A nanobody against a peptidase inhibitor of family I36

The target was a peptidase inhibitor family I36 protein with the sequence: MRKMFSAAAAFATAATAVVAMSGAAQAAPADDSWDGCPYGAVCIYGQGVVPANNPHPTDVYYSYGAHNLSNQVGNHWVLNNQYGGASMSLCKGYNGTDCGTPIAQGYGVNADLTPINSITLNRP

The starting nanobody, numbered sequentially along its chain, was: QVQLQESGGGLVQPGGSLRLSCAASGLTFSINAMGWFRQAPGKEREFVAMINSAGDSTDYADSVKGRFTISRDNGKNTVYLQMDSLKPEDTAVYYCAATTRFYKRVIKEAEYDSWGQGTQVTVSS

Predicted structure:
């Protein structure tokens, strides 16, 4: 189960809101980060950004299901730092439709997000 | 392409400590993780530890967890393996390795693209 999911549902998209809320929670549960992508999250990085060299994702998603994207042009790294067998997909349609092959946890892709209008975080 | 140079190996008594270093040079901007493997006489080379370039993801073989710590210099392509509470079964040639693969956990030998020449660690009384 995604630990920060409950708290993430409270901070959904703001990326850093949960960190600010609980001084005790800001770092400890996310110690298993990957290039700045918090544990349990799927992260998108800026156009042309290599996560290993600039570990600051621009979008961070925790909850299972579809997340619509906007203003994602050109190539972006997308990291799947979920756990428990969870995967994610890049989808050409909104609301998680017309999706490509799922990307397993612990894997990243450098993909042209121009035709991508949503992503899905997939239950195991 | 990428050159790796290990140092810090030697002879140590059981229970002692050593710190290995590995410096990467050449086309290092493509390195996504570095790791340590070891090969004891008559055995296959096995994974020991890895750390990603950002320094926020590590992994260890079960046999060394709690005794070995991998770390790296900020902004440099040098990694360290601090080996504490050394046992005779830790005796091996230790190899530094680097990978361009973009996985969170790069623990298989075949996933590493560049290798050092190795440094001998001997733990004996």

All structures and binding effects were computational predictions; none was measured experimentally.

The first candidate carried K104L in CDR3. The binder's Lys104 formed a salt bridge with target Asp32, lay against Trp34, and hydrogen-bonded to Asn81 and the backbones of Asp32 and Gly106. Predicted affinity fell sharply, and the starting design remained the parent. No reliable binding mode emerged, probably because leucine offers hydrocarbon surface without lysine's charged, hydrogen-bonding tip.

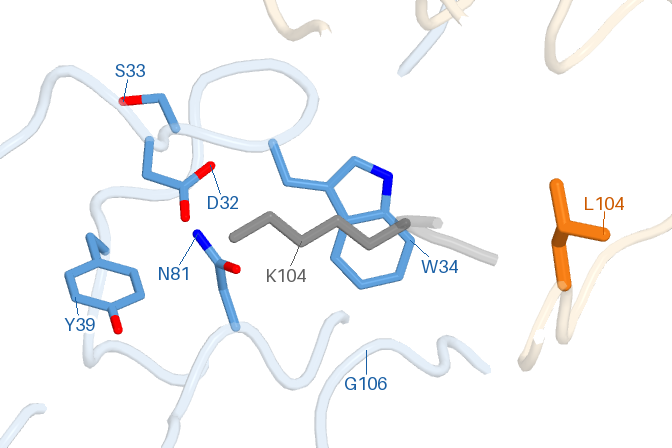
K104L laid onto the parent's pose, with the old side chain gray, the new one orange, and target residues including Asp32, Trp34 and Asn81 blue. The close-ups each come from a single predicted structure, whose polar contacts are dashed; the description keeps to bonds found in a majority of the models.

The next candidate combined K104R with R105G, replacing both CDR3 residues that formed salt bridges with target Asp32. The pair was predicted to be severely damaging and was dropped. The binder could not be placed with confidence. Arginine's broader head may have fitted the lysine site poorly, and glycine may have loosened the loop, but their effects were not separated.

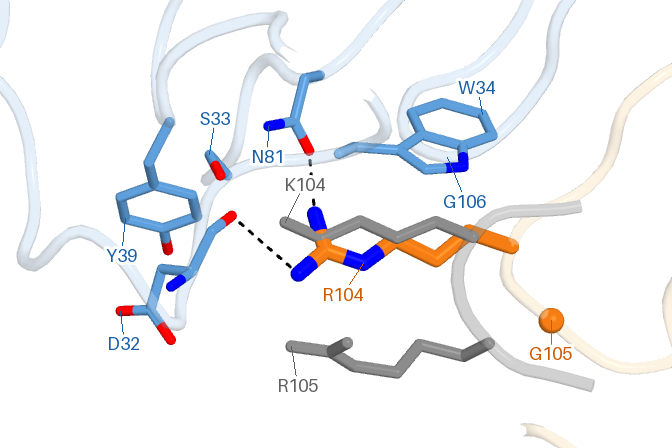
K104R and R105G beside target Asp32, Trp34, Asn81 and Gly106.

In CDR2, D56H replaced an aspartate that rested against target Ser33 and Trp34 and hydrogen-bonded to the backbone of Asp35 and Gly36, close to Asp35's own negative charge. It was predicted to impair binding greatly and was discarded. The complex had no dependable geometry, suggesting that the aspartate's fit against the backbone outweighed any charge repulsion.

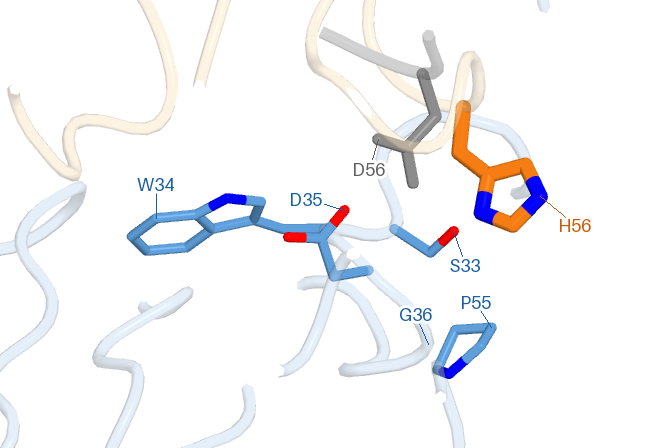
D56H beside target Ser33, Trp34, Asp35 and Gly36.

F29L in CDR1 was paired with Y103Q in CDR3. The binder's Phe29 only grazed target Asn53, while its Tyr103 lay against target Tyr107. Predicted affinity rose, and this candidate became the parent. Leu29 and Gln103 kept much the same contacts as their predecessors, so the contacts did not explain the gain, and neither replacement could be credited alone.

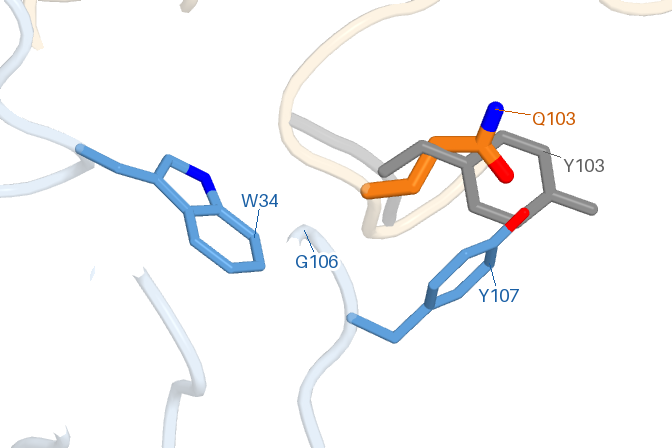
Y103Q near target Trp34, Gly106 and Tyr107, with the old binder laid onto the new pose.

A54N enlarged a CDR2 alanine that sat against target Asp35 and Pro55. The replacement was predicted to be tolerated, without benefit, and was not kept. In a shifted pose, the binder's Asn54 still met target Pro55 and hydrogen-bonded to Asp35 and the backbone of Ala52. These bonds may only have repaid the cost of removing water from the amide.

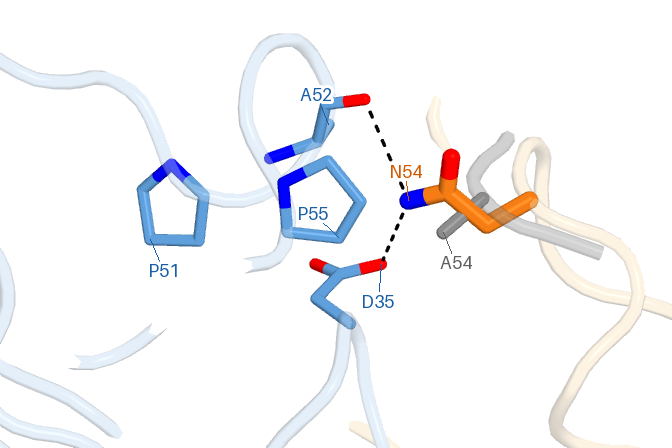
A54N with target Asp35, Pro51, Ala52 and Pro55.

N32I in CDR1 and S53Y in CDR2 together altered residues that had only marginal contact with target Ala52. The candidate was predicted to impair binding, and the parent stood. The binder's Tyr53 now pressed against that alanine, while Ile32 remained peripheral. The added contact did not account for the decline, which could have come from either replacement.

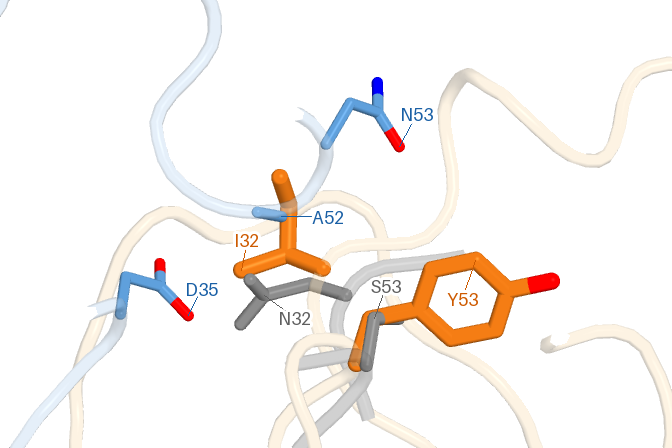
S53Y and N32I near target Asp35, Ala52 and Asn53.

D56Y put an aromatic ring in place of the CDR2 carboxylate that gripped the target backbone at Asp35 and Gly36. Predicted affinity fell steeply, and the candidate was set aside. No convincing bound arrangement was found. Like histidine, tyrosine was probably too bulky, and it lacks the compact negative group that suits backbone NH donors.

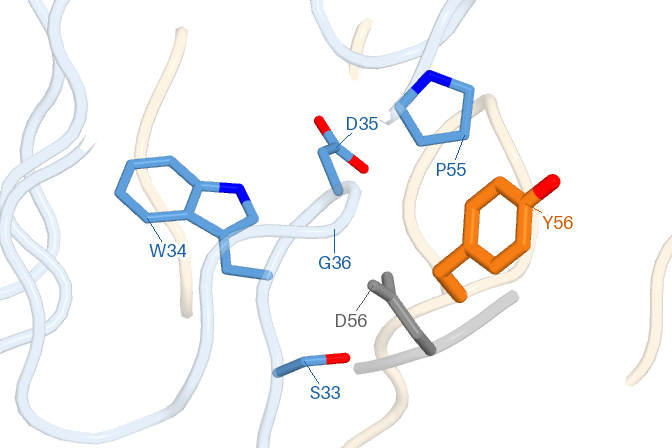
D56Y with target Ser33, Trp34, Asp35, Gly36 and Pro55.

Another candidate joined T58M in CDR2 to R105H in CDR3. The binder's Thr58 had no persistent partner, whereas Arg105 formed a salt bridge with target Asp32. Predicted affinity was essentially unchanged, so the parent was retained. Neither new residue engaged the target steadily. The Arg105 bridge therefore appeared dispensable, perhaps because Lys104 already paired with the same aspartate.

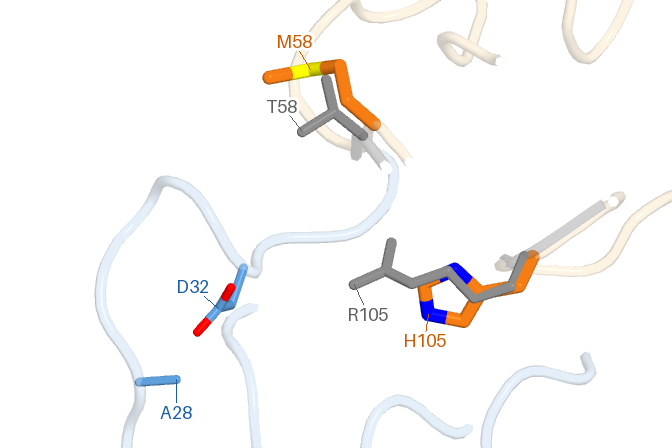
T58M and R105H with target Ala28 and Asp32.

D56E added one methylene to the CDR2 acid that lay along target Ser33 to Gly36. This was predicted to be highly damaging, and it went no further. The binder's Glu56 lost the backbone hydrogen bonds and merely brushed target Asp31. Negative charge alone seemed insufficient: the carboxylate probably had to sit at the distance that aspartate provides.

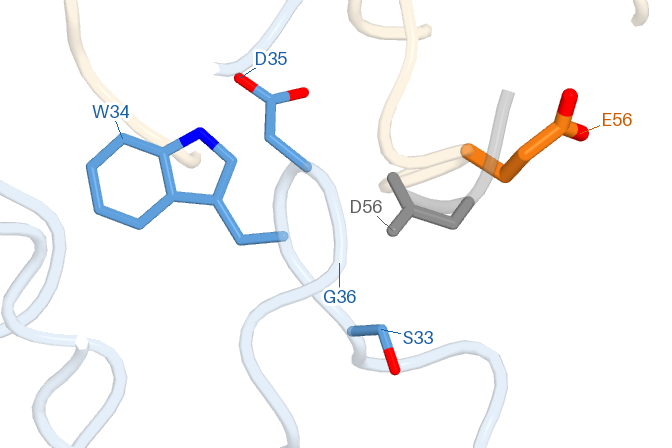
D56E alongside target Ser33, Trp34, Asp35 and Gly36.

S57G removed the side chain of a CDR2 serine that hydrogen-bonded to the backbone of target Ser33. Predicted affinity fell, and serine was kept. Gly57 made only faint contact there, and the binder's Asn52 also lost its hydrogen bond to target Asp35. Glycine's flexibility may have unsettled the loop around the neighbouring Asp56.

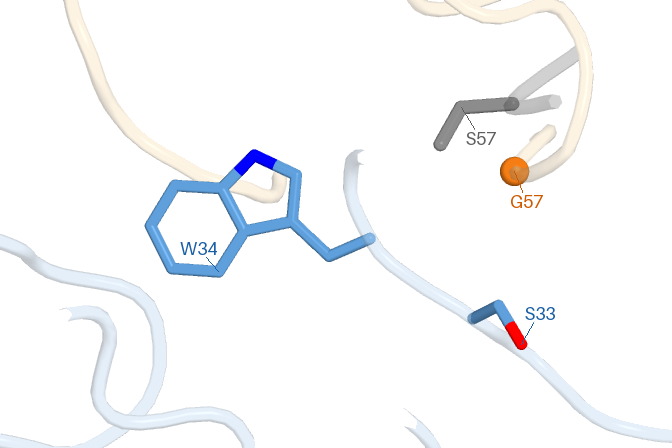
S57G next to target Ser33 and Trp34.

D56Q and D59P were introduced together in CDR2, where Asp56 bonded to the target backbone and Asp59 made no lasting contact. They were predicted to impair binding severely and were not carried forward. Gln56 preserved the backbone bonds to target Asp35 and Gly36, and Pro59 remained unengaged, but the binder's Ala54 lost contact with target Pro55. A longer, neutral side chain at position 56 or proline's backbone constraint could have been responsible.

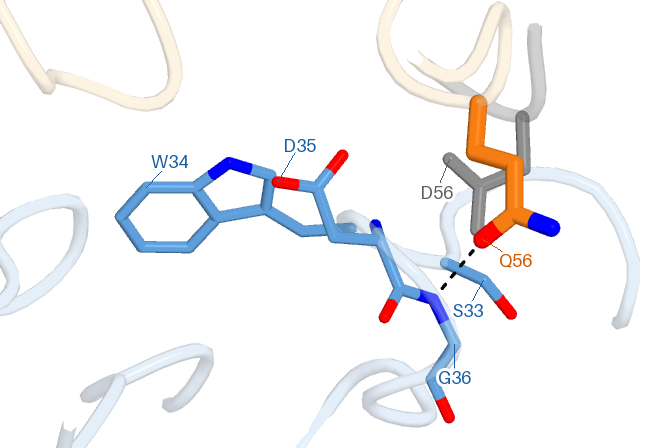
D56Q with target Ser33, Trp34, Asp35 and Gly36.

N52G removed a CDR2 amide that hydrogen-bonded to target Asp35. The replacement was predicted to be advantageous, and it joined F29L and Y103Q in the new parent. Gly52 had no regular contact with the target, but the binder's Asp56 gained a hydrogen bond to target Ser33. Extra room or backbone freedom at position 52 may have let that aspartate settle more favourably.

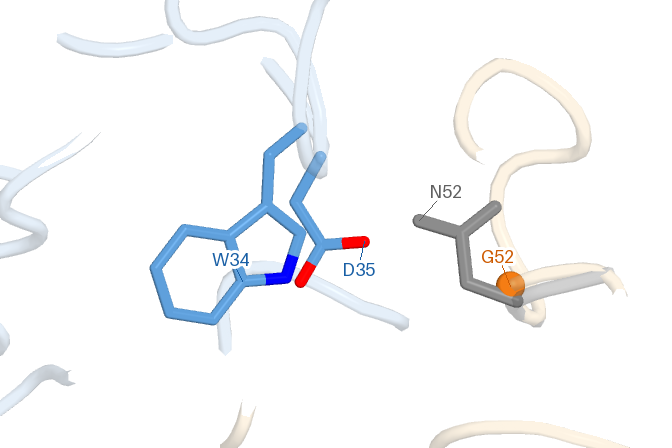
N52G near target Trp34 and Asp35.

On this parent, K104W exchanged the CDR3 lysine held among target Asp32, Trp34, Asn81 and Gly106 for tryptophan. A large fall in predicted affinity followed, and the lysine stayed. The binder's position became uncertain. A rigid, neutral indole could not supply the salt bridge and was probably too wide for the site.

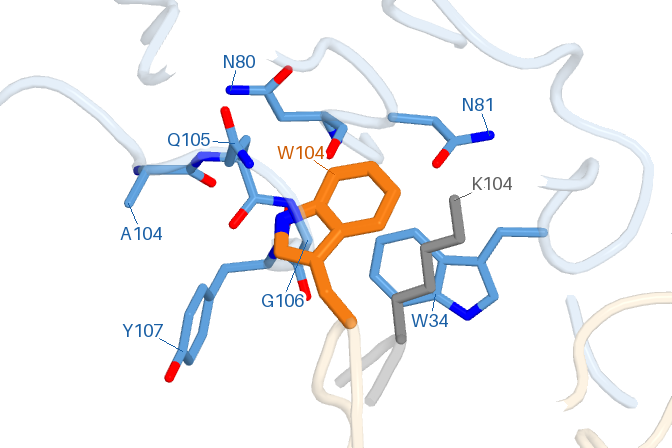
K104W laid onto the parent's pose, near target Trp34, Asn81, Gly106 and Tyr107.

K104Q placed a flexible, neutral amide at the same position, where lysine had paired with target Asp32 and bonded to Asn81. It was predicted to be very damaging and was rejected. Again no well-defined complex resulted. Taken with leucine, tryptophan and the arginine-containing pair, this suggested that the site favoured lysine's particular combination of reach, slenderness and positive charge.

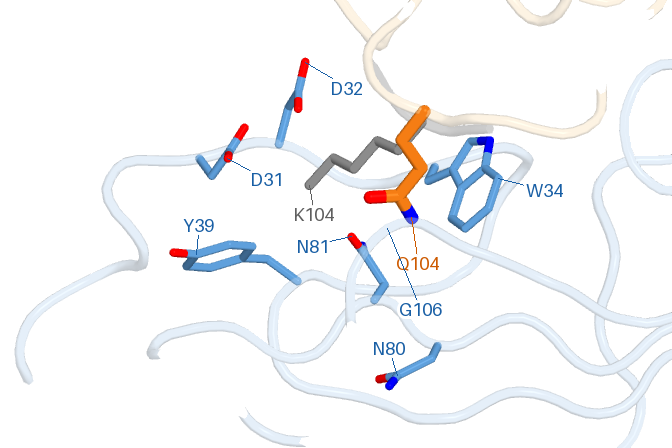
K104Q laid onto the parent's pose, near target Asp32, Trp34, Asn81 and Gly106.

D56Y was then combined with F102L. In CDR2, Asp56 engaged target Ser33 through Gly36, and in CDR3, Phe102 nestled against target Val50, Pro51 and Trp77. Predicted affinity dropped far below that of the parent, which was kept. No trustworthy pose was obtained. Because D56Y alone had done as much to an earlier parent, the result said little about leucine on this hydrophobic patch.

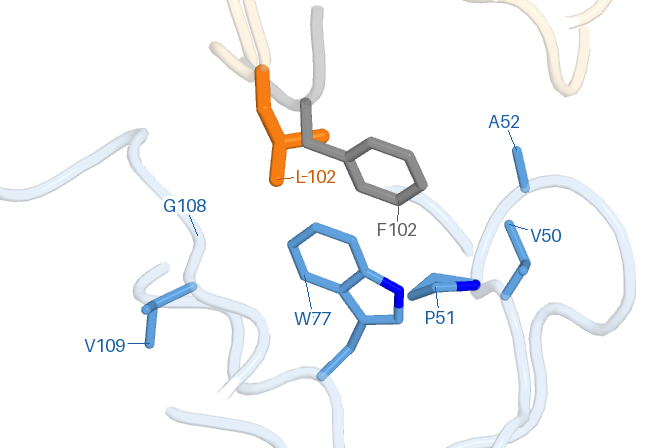
F102L with target Val50, Pro51 and Trp77.

Q103M replaced the CDR3 glutamine lying against target Tyr107 with a less polar chain of similar length. Methionine was predicted to be tolerated but no better, so glutamine remained. The binder's Met103 met the same ring. Tyrosine, glutamine and methionine had all made this contact, which suggested that it needed no specific polar group.

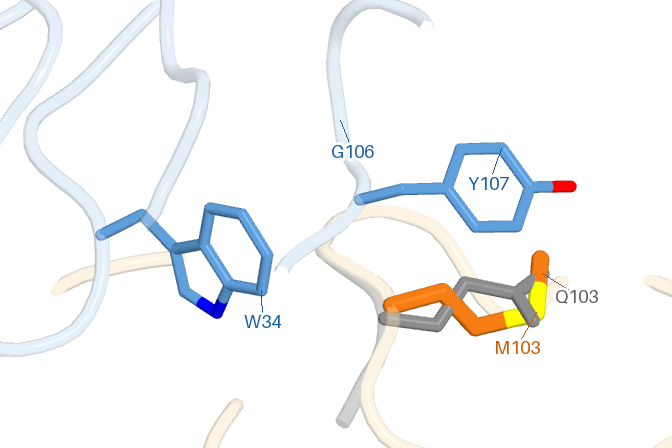
Q103M beside target Trp34, Gly106 and Tyr107.

S57R introduced a long, positive side chain in CDR2, where the parent's serine lightly contacted target Asp32, Ser33 and Trp34. It was predicted to impair binding greatly and was not adopted. Yet the binder's Arg57 formed a salt bridge with target Asp35, leaned on Trp34 and made a backbone-to-backbone hydrogen bond with Ser33. These contacts did not explain the loss, although arginine, like glycine, may have disturbed a loop arrangement that serine supported.

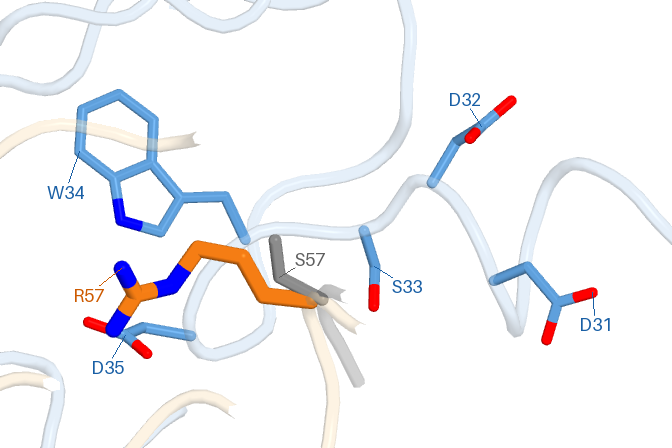
S57R with target Asp32, Ser33, Trp34 and Asp35.

The best design overall carried F29L, N52G and Y103Q, with the sequence: QVQLQESGGGLVQPGGSLRLSCAASGLTLSINAMGWFRQAPGKEREFVAMIGSAGDSTDYADSVKGRFTISRDNGKNTVYLQMDSLKPEDTAVYYCAATTRFQKRVIKEAEYDSWGQGTQVTVSS

Its predicted affinity exceeded that of the starting nanobody, and its interface was modelled with moderate confidence. In this complex, the binder's Leu29 also made a backbone hydrogen bond to target Asn53.

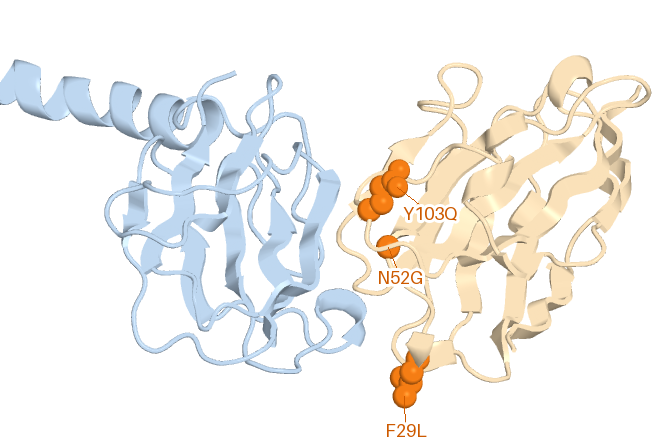
The whole final complex, with the target pale blue, the binder pale orange, and the replacements F29L, N52G and Y103Q as orange spheres.

The predictions favoured a binder with two precisely sized, charged anchors: Asp56 against the target backbone at Asp35 and Gly36, and Lys104 reaching past target Trp34 to Asp32 and Asn81. Every candidate that altered either was predicted to bind far more weakly, even when charge was conserved. Around Asp56, they favoured small residues, with glycine at 52, serine at 57, and alanine sufficient at 54. The binder's Phe102 covered target Val50, Pro51 and Trp77, which suggested keeping a hydrophobic side chain there, although it was never varied alone. Position 103 accepted glutamine or methionine against target Tyr107, and the salt bridge from position 105 appeared optional. The predictions argued against resizing or neutralising the anchors, against glycine or arginine at 57, and against the N32I and S53Y pair. They also gave no reason to add contacts for their own sake, since new hydrogen bonds or a new salt bridge did not reliably raise predicted affinity.